The starting design was a nanobody that sat against a loop-rich surface of a thioredoxin-dependent peroxiredoxin from Verrucomicrobiota, using all three CDRs. All structures and binding outcomes described here were computed, not measured. Numbering is sequential along each chain.

Target: MKLKIGDRAPEFRATAISGKYGAGQEVKLSDFRGEHVILYFYPKDNTPGCTTQACDLRDAWEEVKGSAQIFGVSVDSTASHQKFIDKFRLPFPLLSDSDKTLMKSYGVWVKKNFLGKKYMGTERTTFIIDPKGRIAKIFRKVKPNEHIDLLRQSIGHENSCEEKSGPERKSKRDRVQKK

Starting nanobody: QVQLVESGGGLVQAGDSLRLSCAASGRTSGIRFRAWFRQAPGKEREFVAAIASYFSDTYYADSVRGRFTISKDNAKNTVNLRMNSLKSEDTAIYYCAALARRGNPDLEDPKDYDYWGQGTQVTVSS

Structure prediction before any mutation:
């Protein structure tokens, strides 16, 4: 059930709200071959952590929008997504996963524990999918206020270098931001 | 407007190595991939290798995998192709290209690339 770097990303069909999708259009992962896709899974619209994460992405949108097709994903309805987008002026689309098909196929619908109480919920996770549809990067148990820095590091704007690089740049950052 | 200029072509012997470079200038923000294509006499332009501009992933044609390495230097705005173990079949004009468009482009299809260099000749003699 746990996806790994190099795995084929599970196909999905989901309704995307706003951005170029307006009031809603169905999208599939396979629509984006030849592009990078970033899926960030979050628990619920209009809650403090999820709002911080979305607003941080909004505030950096001009910097990151050219790197990938970027979607937020939650179990909320399309109507809830529309309200969330409108309230905070989010410039990127959200996918509605109300039947949890997408979250289960990505392994992010997990058992949670709060003060001894067990329930199922969304593990805040970000996947970067390459142009051939394979998982290129995974950030699990993302803290909302650290998410935009993880994305910035991943897109490697002017500081990407593949030739003869030290291991420190990736391992330190990945370990610090996994929980 | 993006300008691409290739350099490093020449005449070499089979088994030799060669390094091509592609310098980009102009408005390069929004370029999502940089690539090399080649065209041998009487043949269509074919994909050789591509590298993501915003990420580090690389892609190779099967005929060059393991022999050629694409790399980039974002500070100098260059993309390089190191070609090892050259064969006579590698003789071609090598073009660098840049892809900015969205809409499900095919990284291996030259028609999906927005900007092209003038080409540099690589000739591999036996």
């Amino acid at each position: 059930m746990k996806l790994k770097i190099g795995d084929r990303a599970p196909e999905f069909r989901a309704t995307a709200i706003s951005g170029k999708y307006g009031a809603g259009q169905e999208v599939k992962l396979s629509d984006f071959r030849g592009e990078h896709v970033i899926l960030y899974f979050y628990p619920k619209d209009n809650t403090p952590g999820c709002t911080t994460q979305a607003c941080d992405l909004r505030d950096a949108w001009e910097e990151v929008k050219g790197s990938a097709q970027i979607f937020g994903v939650s179990v909320d309805s399309t109507a809830s997504h529309q309200k969330f987008i409108d309230k905070f002026r989010l410039p990127f689309p959200l996918l509605s996963d109300s039947d949890k098909t997408l979250m289960k196929s990505y392994g992010v619908w997990v058992k949670k524990n709060f003060l001894g109480k067990k329930y199922m919920g969304t593990e805040r996770t970000t996947f970067i999918i390459d142009p051939k549809g394979r998982i290129a990067k995974i950030f699990r148990k993302v803290k909302p206020n650290e998410h935009i820095d993880l994305l910035r590091q991943s897109i490697g704007h002017e500081n990407s270098c593949e030739e003869k690089s030290g291991p420190e740049r990736k391992s330190k950052r990945d370990r610090v931001q996994k929980k | 407007q993006v300008q691409l200029v290739e350099s490093g072509g020449g005449l070499v012997q089979a088994g030799d190595s060669l390094r091509l470079s592609c310098a980009a200038s102009g408005r390069t923000s929004g370029i999502r991939f940089r690539a090399w294509f080649r065209q041998a006499p009487g043949k269509e332009r074919e994909f050789v290798a591509a590298i993501a501009s915003y990420f580090s992933d690389t892609y190779y044609a099967d005929s060059v995998r393991g022999r050629f390495t694409i790399s980039k230097d974002n500070a100098k705005n260059t993309v390089n192709l190191r070609m090892n173990s050259l064969k006579s079949e590698d003789t071609a004009i090598y073009y660098c290209a840049a892809l900015a468009r969205r809409g499900n482009p095919d990284l291996e299809d030259p028609k999906d690339y927005d900007y092209w260099g003038q080409g540099t000749q690589v000739t591999v003699s036996s």

In CDR2, Phe55 lay among target His36, Ser67, Ile128, Ser154 and Ile155, while Asp57 hydrogen-bonded to the same histidine. CDR1 contributed Phe33, and in CDR3, Arg102 and Glu108 formed salt bridges with target Glu35 and Lys132, respectively. The best design at each stage served as the baseline.

Round 1 combined Thr58Met, at a CDR2 position without steady target contact, with Leu107Gly, at a CDR3 leucine resting on target Pro131. Predicted binding was far inferior to the baseline's. No reliable pose emerged; glycine may have removed packing and loosened the loop, although neither change was tested alone.

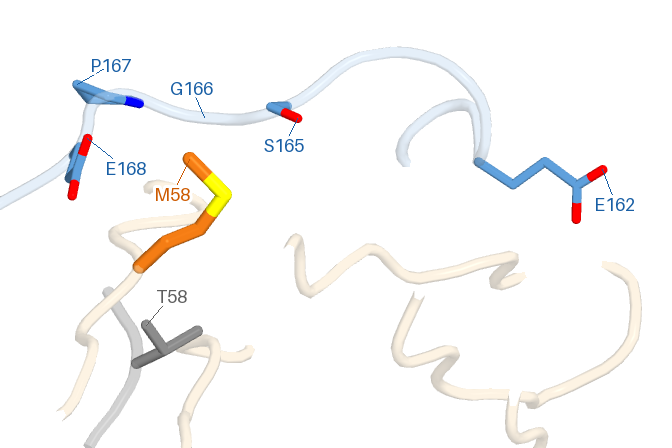
Thr58Met with target Glu162, Ser165 and Pro167; close-ups show the old side chain in gray, the new in orange and target residues in blue. Throughout, dashed lines are the polar contacts of just the one model drawn; the discussion ignores those that don't recur across predictions.

Round 2 introduced Tyr54His and Pro105Ser. Tyr54 had touched target Gly66, Ser67 and Ile155 and made a backbone hydrogen bond with Gly156; Pro105 had touched target Gly34. Predicted affinity improved, and both changes were kept. In a shifted pose, His54 still met target Ser67 and Ile155, while Ser105 replaced Asn104 in bonding to the backbone of target Arg33. Serine has a backbone NH that proline lacks, which may have helped.

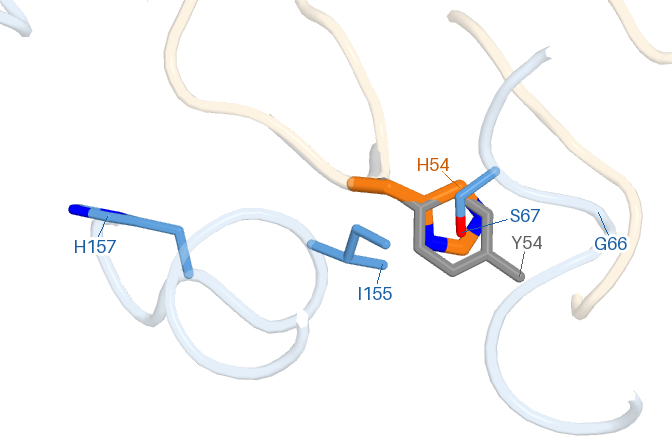
Tyr54His with target Gly66, Ser67, Ile155 and His157.

In round 3, Phe33Trp enlarged the CDR1 ring lying against target His36 and Pro131. The complex was predicted to be far looser. The binder could not be confidently placed, suggesting too little room for an indole.

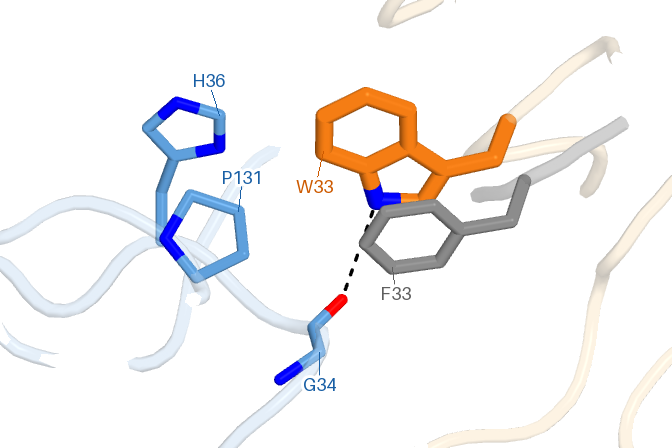
Phe33Trp with target Gly34, His36 and Pro131.

Round 4 paired Asp57Ser, at the hydrogen bond to target His36, with Tyr59Thr, at the ring covering target Pro131 and Lys132. Computed binding fell far below the baseline's. No dependable pose remained, perhaps because the shorter side chains could not reach these partners.

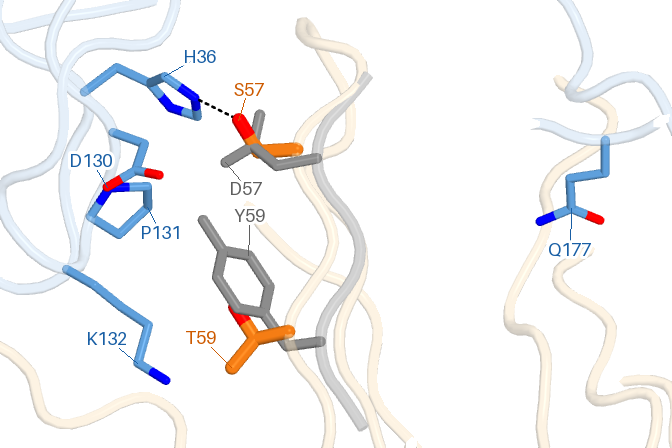
Asp57Ser and Tyr59Thr with target His36, Pro131 and Lys132.

In round 5, Arg102Leu replaced the arginine that paired with target Glu35 and bonded to the Ala68 backbone. Predicted affinity was severely compromised. Leucine only grazed Glu35, and new bonds from Asn74 and Asn104 to the target backbone apparently could not offset the lost polar contacts.

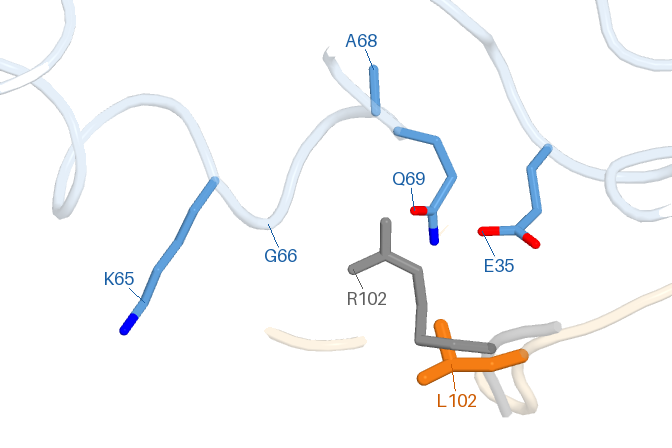
Arg102Leu with target Glu35, Lys65, Gly66 and Ala68.

Round 6 tested Arg32Val with Ser105Asp. Arg32, in CDR1, had touched target Glu35 and bonded to the Gly34 backbone, while Ser105 had bonded to target Arg33. A much looser complex was expected, with no clear pose. Lost arginine contacts, or a new negative charge near target Asp31 and Glu35, could have been responsible.

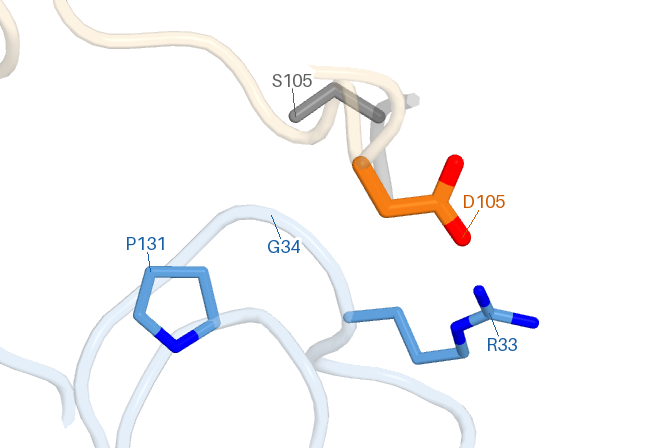
Ser105Asp with target Arg33, Gly34 and Pro131.

In round 7, Phe33Ile replaced the ring against target His36 and Pro131 with a branched aliphatic group. Modelled binding was superior, and this variant became the baseline. Ile33 only brushed target Gly34 and Pro131, but the binder resettled, with new hydrogen bonds from Tyr59 to target Asp130 and from the Asn104 backbone to target Asp31. Less bulk here probably let other residues fit better.

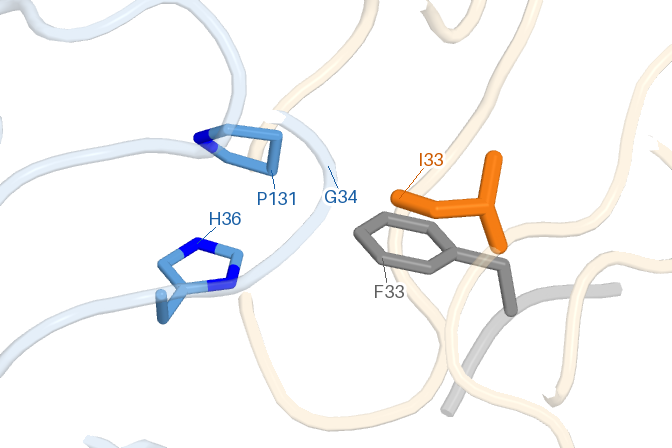
Phe33Ile with target Gly34, His36 and Pro131.

Round 8 combined Arg32His, beside target Gly34 and Glu35, with Phe55Thr, in the target patch around His36, Ile128 and Ile155. Predicted affinity dropped sharply. No credible pose was found; threonine was plausibly too small and polar for this largely hydrophobic patch, although His32 may have contributed.

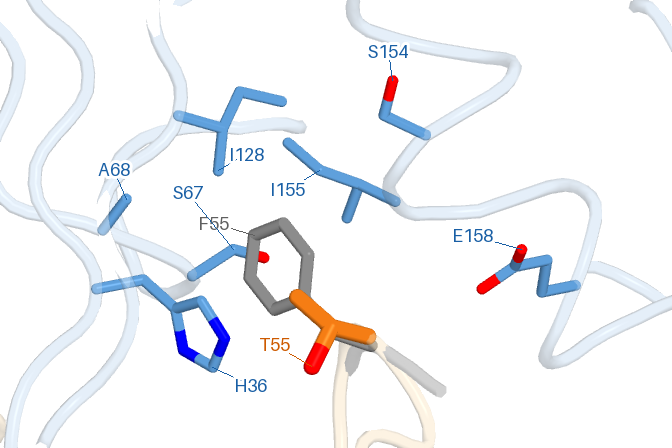
Phe55Thr overlaid on the baseline pose, with target His36, Ile128 and Ile155.

Round 9 placed Phe55Gln in the same patch and Tyr59Arg at the contact with target Asp130 and Lys132. The modelled complex was far looser and had no settled pose. Glutamine may have suited the isoleucines poorly, and arginine may have been repelled by the lysine.

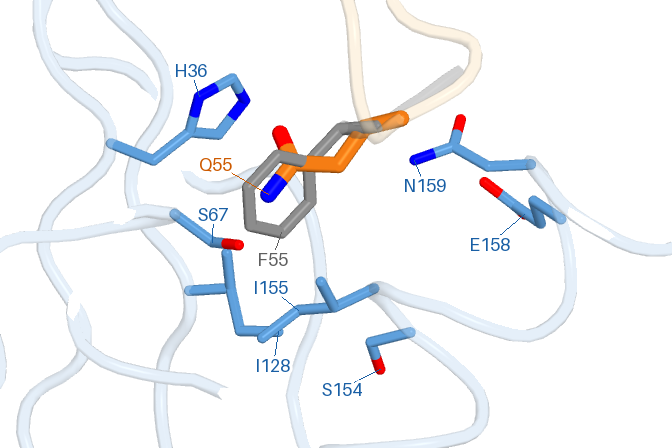
Phe55Gln overlaid on the baseline pose, with target His36, Ile128 and Ile155.

Round 10 tried Phe55Leu in that patch alongside Asn104Lys, where asparagine had engaged target Asp31. Predicted binding was inferior to the baseline's. The pose moved: Leu55 kept target His36, Ile128 and Ile155 but lost Ser67 and Ser154, and Lys104 lost the backbone bond. Leucine seemingly replaced the ring only in part, though either change could explain the decline.

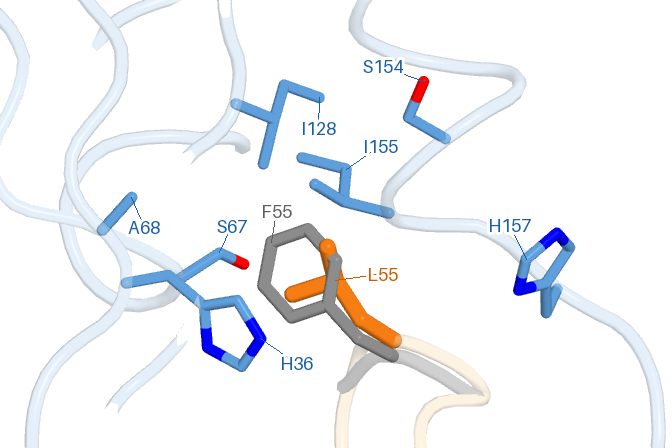
Phe55Leu with target His36, Ser67, Ile128, Ser154 and Ile155.

Round 11 introduced Ala52Pro and Tyr59Ala. Ala52 had scarcely reached target His36, whereas Tyr59 had bonded to target Asp130 and lain along Lys132. Computed affinity was reduced. Pro52 pressed against the histidine in a shifted pose, but Ala59 only skimmed the lysine, so losing the tyrosine probably outweighed any gain.

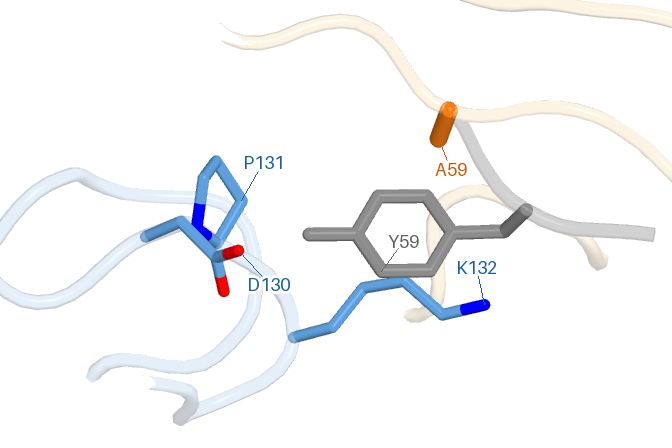
Tyr59Ala with target Asp130, Pro131 and Lys132.

Round 12 paired Arg32Ala, at the contact with target Gly34 and Glu35, with Ala100Leu, at a CDR3 position lacking a steady partner. The complex was predicted to be tighter, and both changes entered the baseline. Neither new residue made appreciable contact. Instead the pose shifted, bringing Ile33, Phe55 and Arg101 against target Pro131, Ala68 and Glu35, respectively, while Arg102 lost its salt bridge. The benefit was probably indirect and could not be assigned to either change.

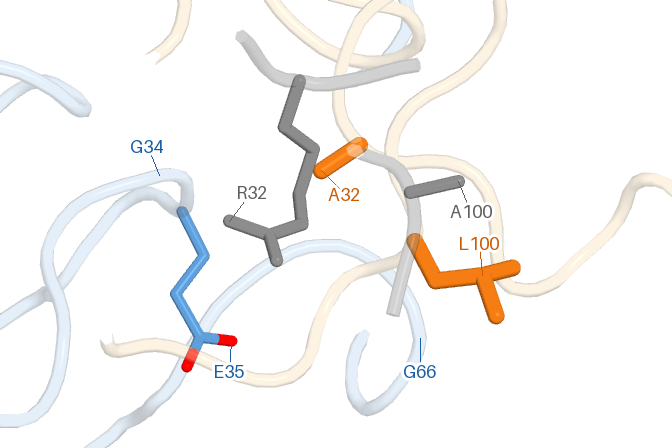
Arg32Ala and Ala100Leu with target Gly34, Glu35 and Gly66.

In round 13, Leu99Pro altered a CDR3 residue that lightly touched target Gly34. Predicted binding was far inferior. Pro99 made no steady contact, and the binder gained framework contacts with target Asn159, Ser160 and Glu162 while losing packing on Pro131, Ala68 and Gly66. Proline may have distorted the base of CDR3.

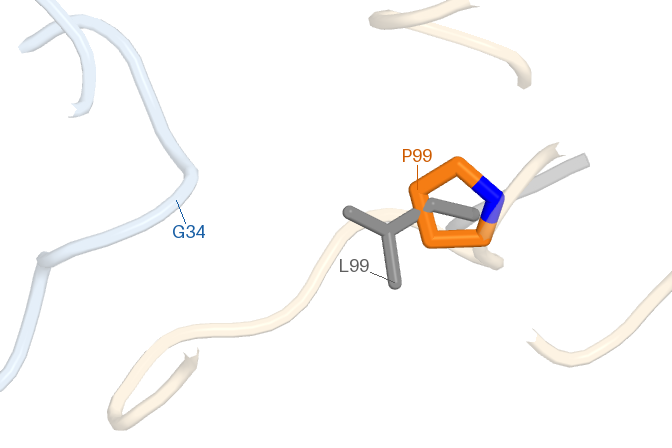
Leu99Pro with target Gly34.

In round 14, Arg101Asn shortened a residue that formed a salt bridge with target Glu35 and bonded to the backbones of Lys65, Gly66 and Ala68. Modelled affinity was compromised. Only the Gly66 bond survived, presumably because asparagine lacks arginine's reach and charge.

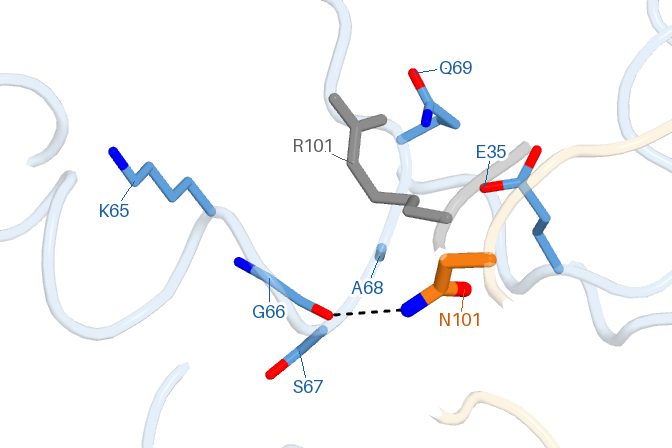
Arg101Asn with target Glu35, Lys65, Gly66 and Ala68.

Round 15 combined Ser56Asp, at a CDR2 position without steady contact, with Ser105Ala, where the backbone bonded to target Arg33 and Gly34. The complex was predicted to be about as tight as the baseline, which was retained. Asp56 found no partner and Ala105 kept the backbone bonds, although Arg101 lost its bond to target Ala68 as the pose moved. The Ser105 hydroxyl thus appeared dispensable.

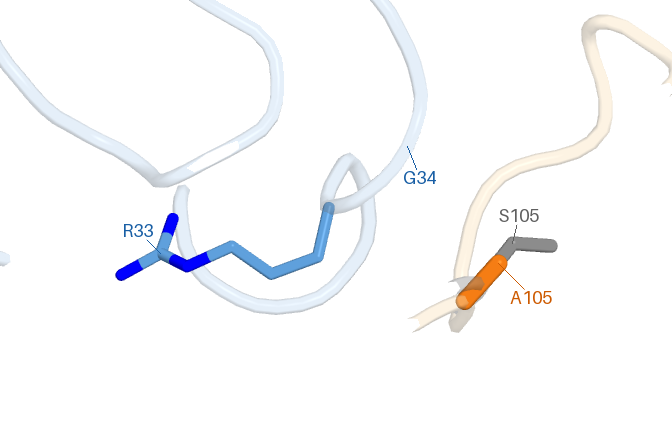
Ser105Ala with target Arg33 and Gly34.

In round 16, Ala32Tyr enlarged a residue that just reached target Gly34. Computed binding was inferior to the baseline's. Tyr32 lay against target Glu35 and Ser67 and hydrogen-bonded to His36 and Ser67, and other contacts formed elsewhere. However, Ile33 and Arg101 lost their packing on target Pro131 and Gly66, suggesting that the ring displaced a more favorable arrangement.

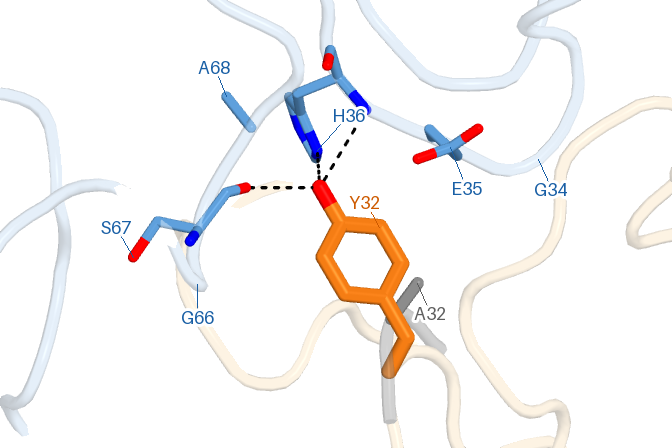
Ala32Tyr with target Glu35, His36 and Ser67.

Round 17 joined Phe55Trp, in the patch around target Ile128 and Ile155, with Arg102Asp, at a residue now only grazing target Glu35. Predicted affinity was greatly reduced, and no reliable pose emerged. The indole may have crowded the patch, or the aspartate may have repelled the glutamate.

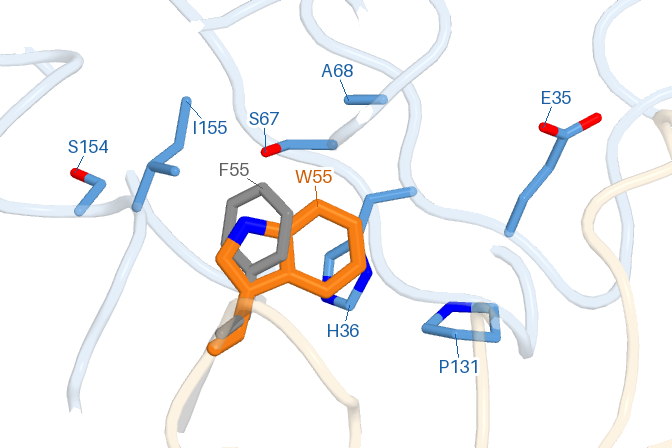
Phe55Trp overlaid on the baseline pose, with target His36, Ser67 and Ile155.

The best design overall came from round 12 and carried Arg32Ala, Phe33Ile, Tyr54His, Ala100Leu and Pro105Ser. Its interface was confidently modelled, and its predicted binding was far better than that of the starting design.

Final nanobody: QVQLVESGGGLVQAGDSLRLSCAASGRTSGIAIRAWFRQAPGKEREFVAAIASHFSDTYYADSVRGRFTISKDNAKNTVNLRMNSLKSEDTAIYYCAALLRRGNSDLEDPKDYDYWGQGTQVTVSS

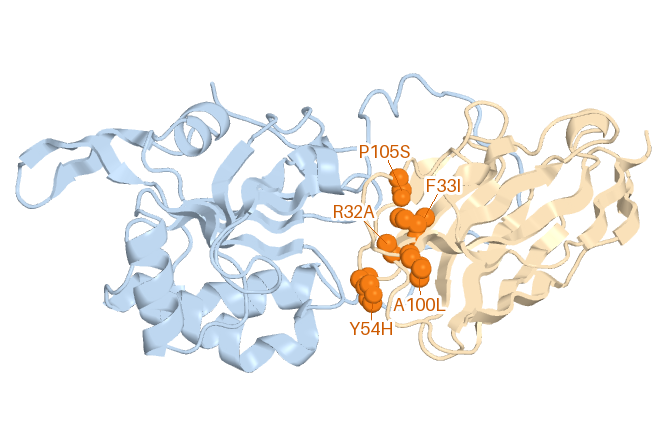
The final complex, with the target in pale blue, the binder in pale orange and side chains differing from the start as orange spheres.

The predictions favored phenylalanine at binder position 55 for the target's His36, Ile128 and Ile155 patch, and arginine at 101 to span target Glu35 and the Lys65 to Ala68 backbone. Binder Asp57, Tyr59 and Glu108 supplied polar partners for target His36, Asp130 and Lys132, while serine or alanine at 105 allowed backbone pairing. Isoleucine was preferred to the aromatic rings tried at 33, and alanine suited 32. Changes to avoid included tryptophan at 33, tyrosine at 32, proline at 99, and removing an arginine paired with target Glu35. Every replacement of Phe55 or Tyr59 was also disfavored, although each came with a second change.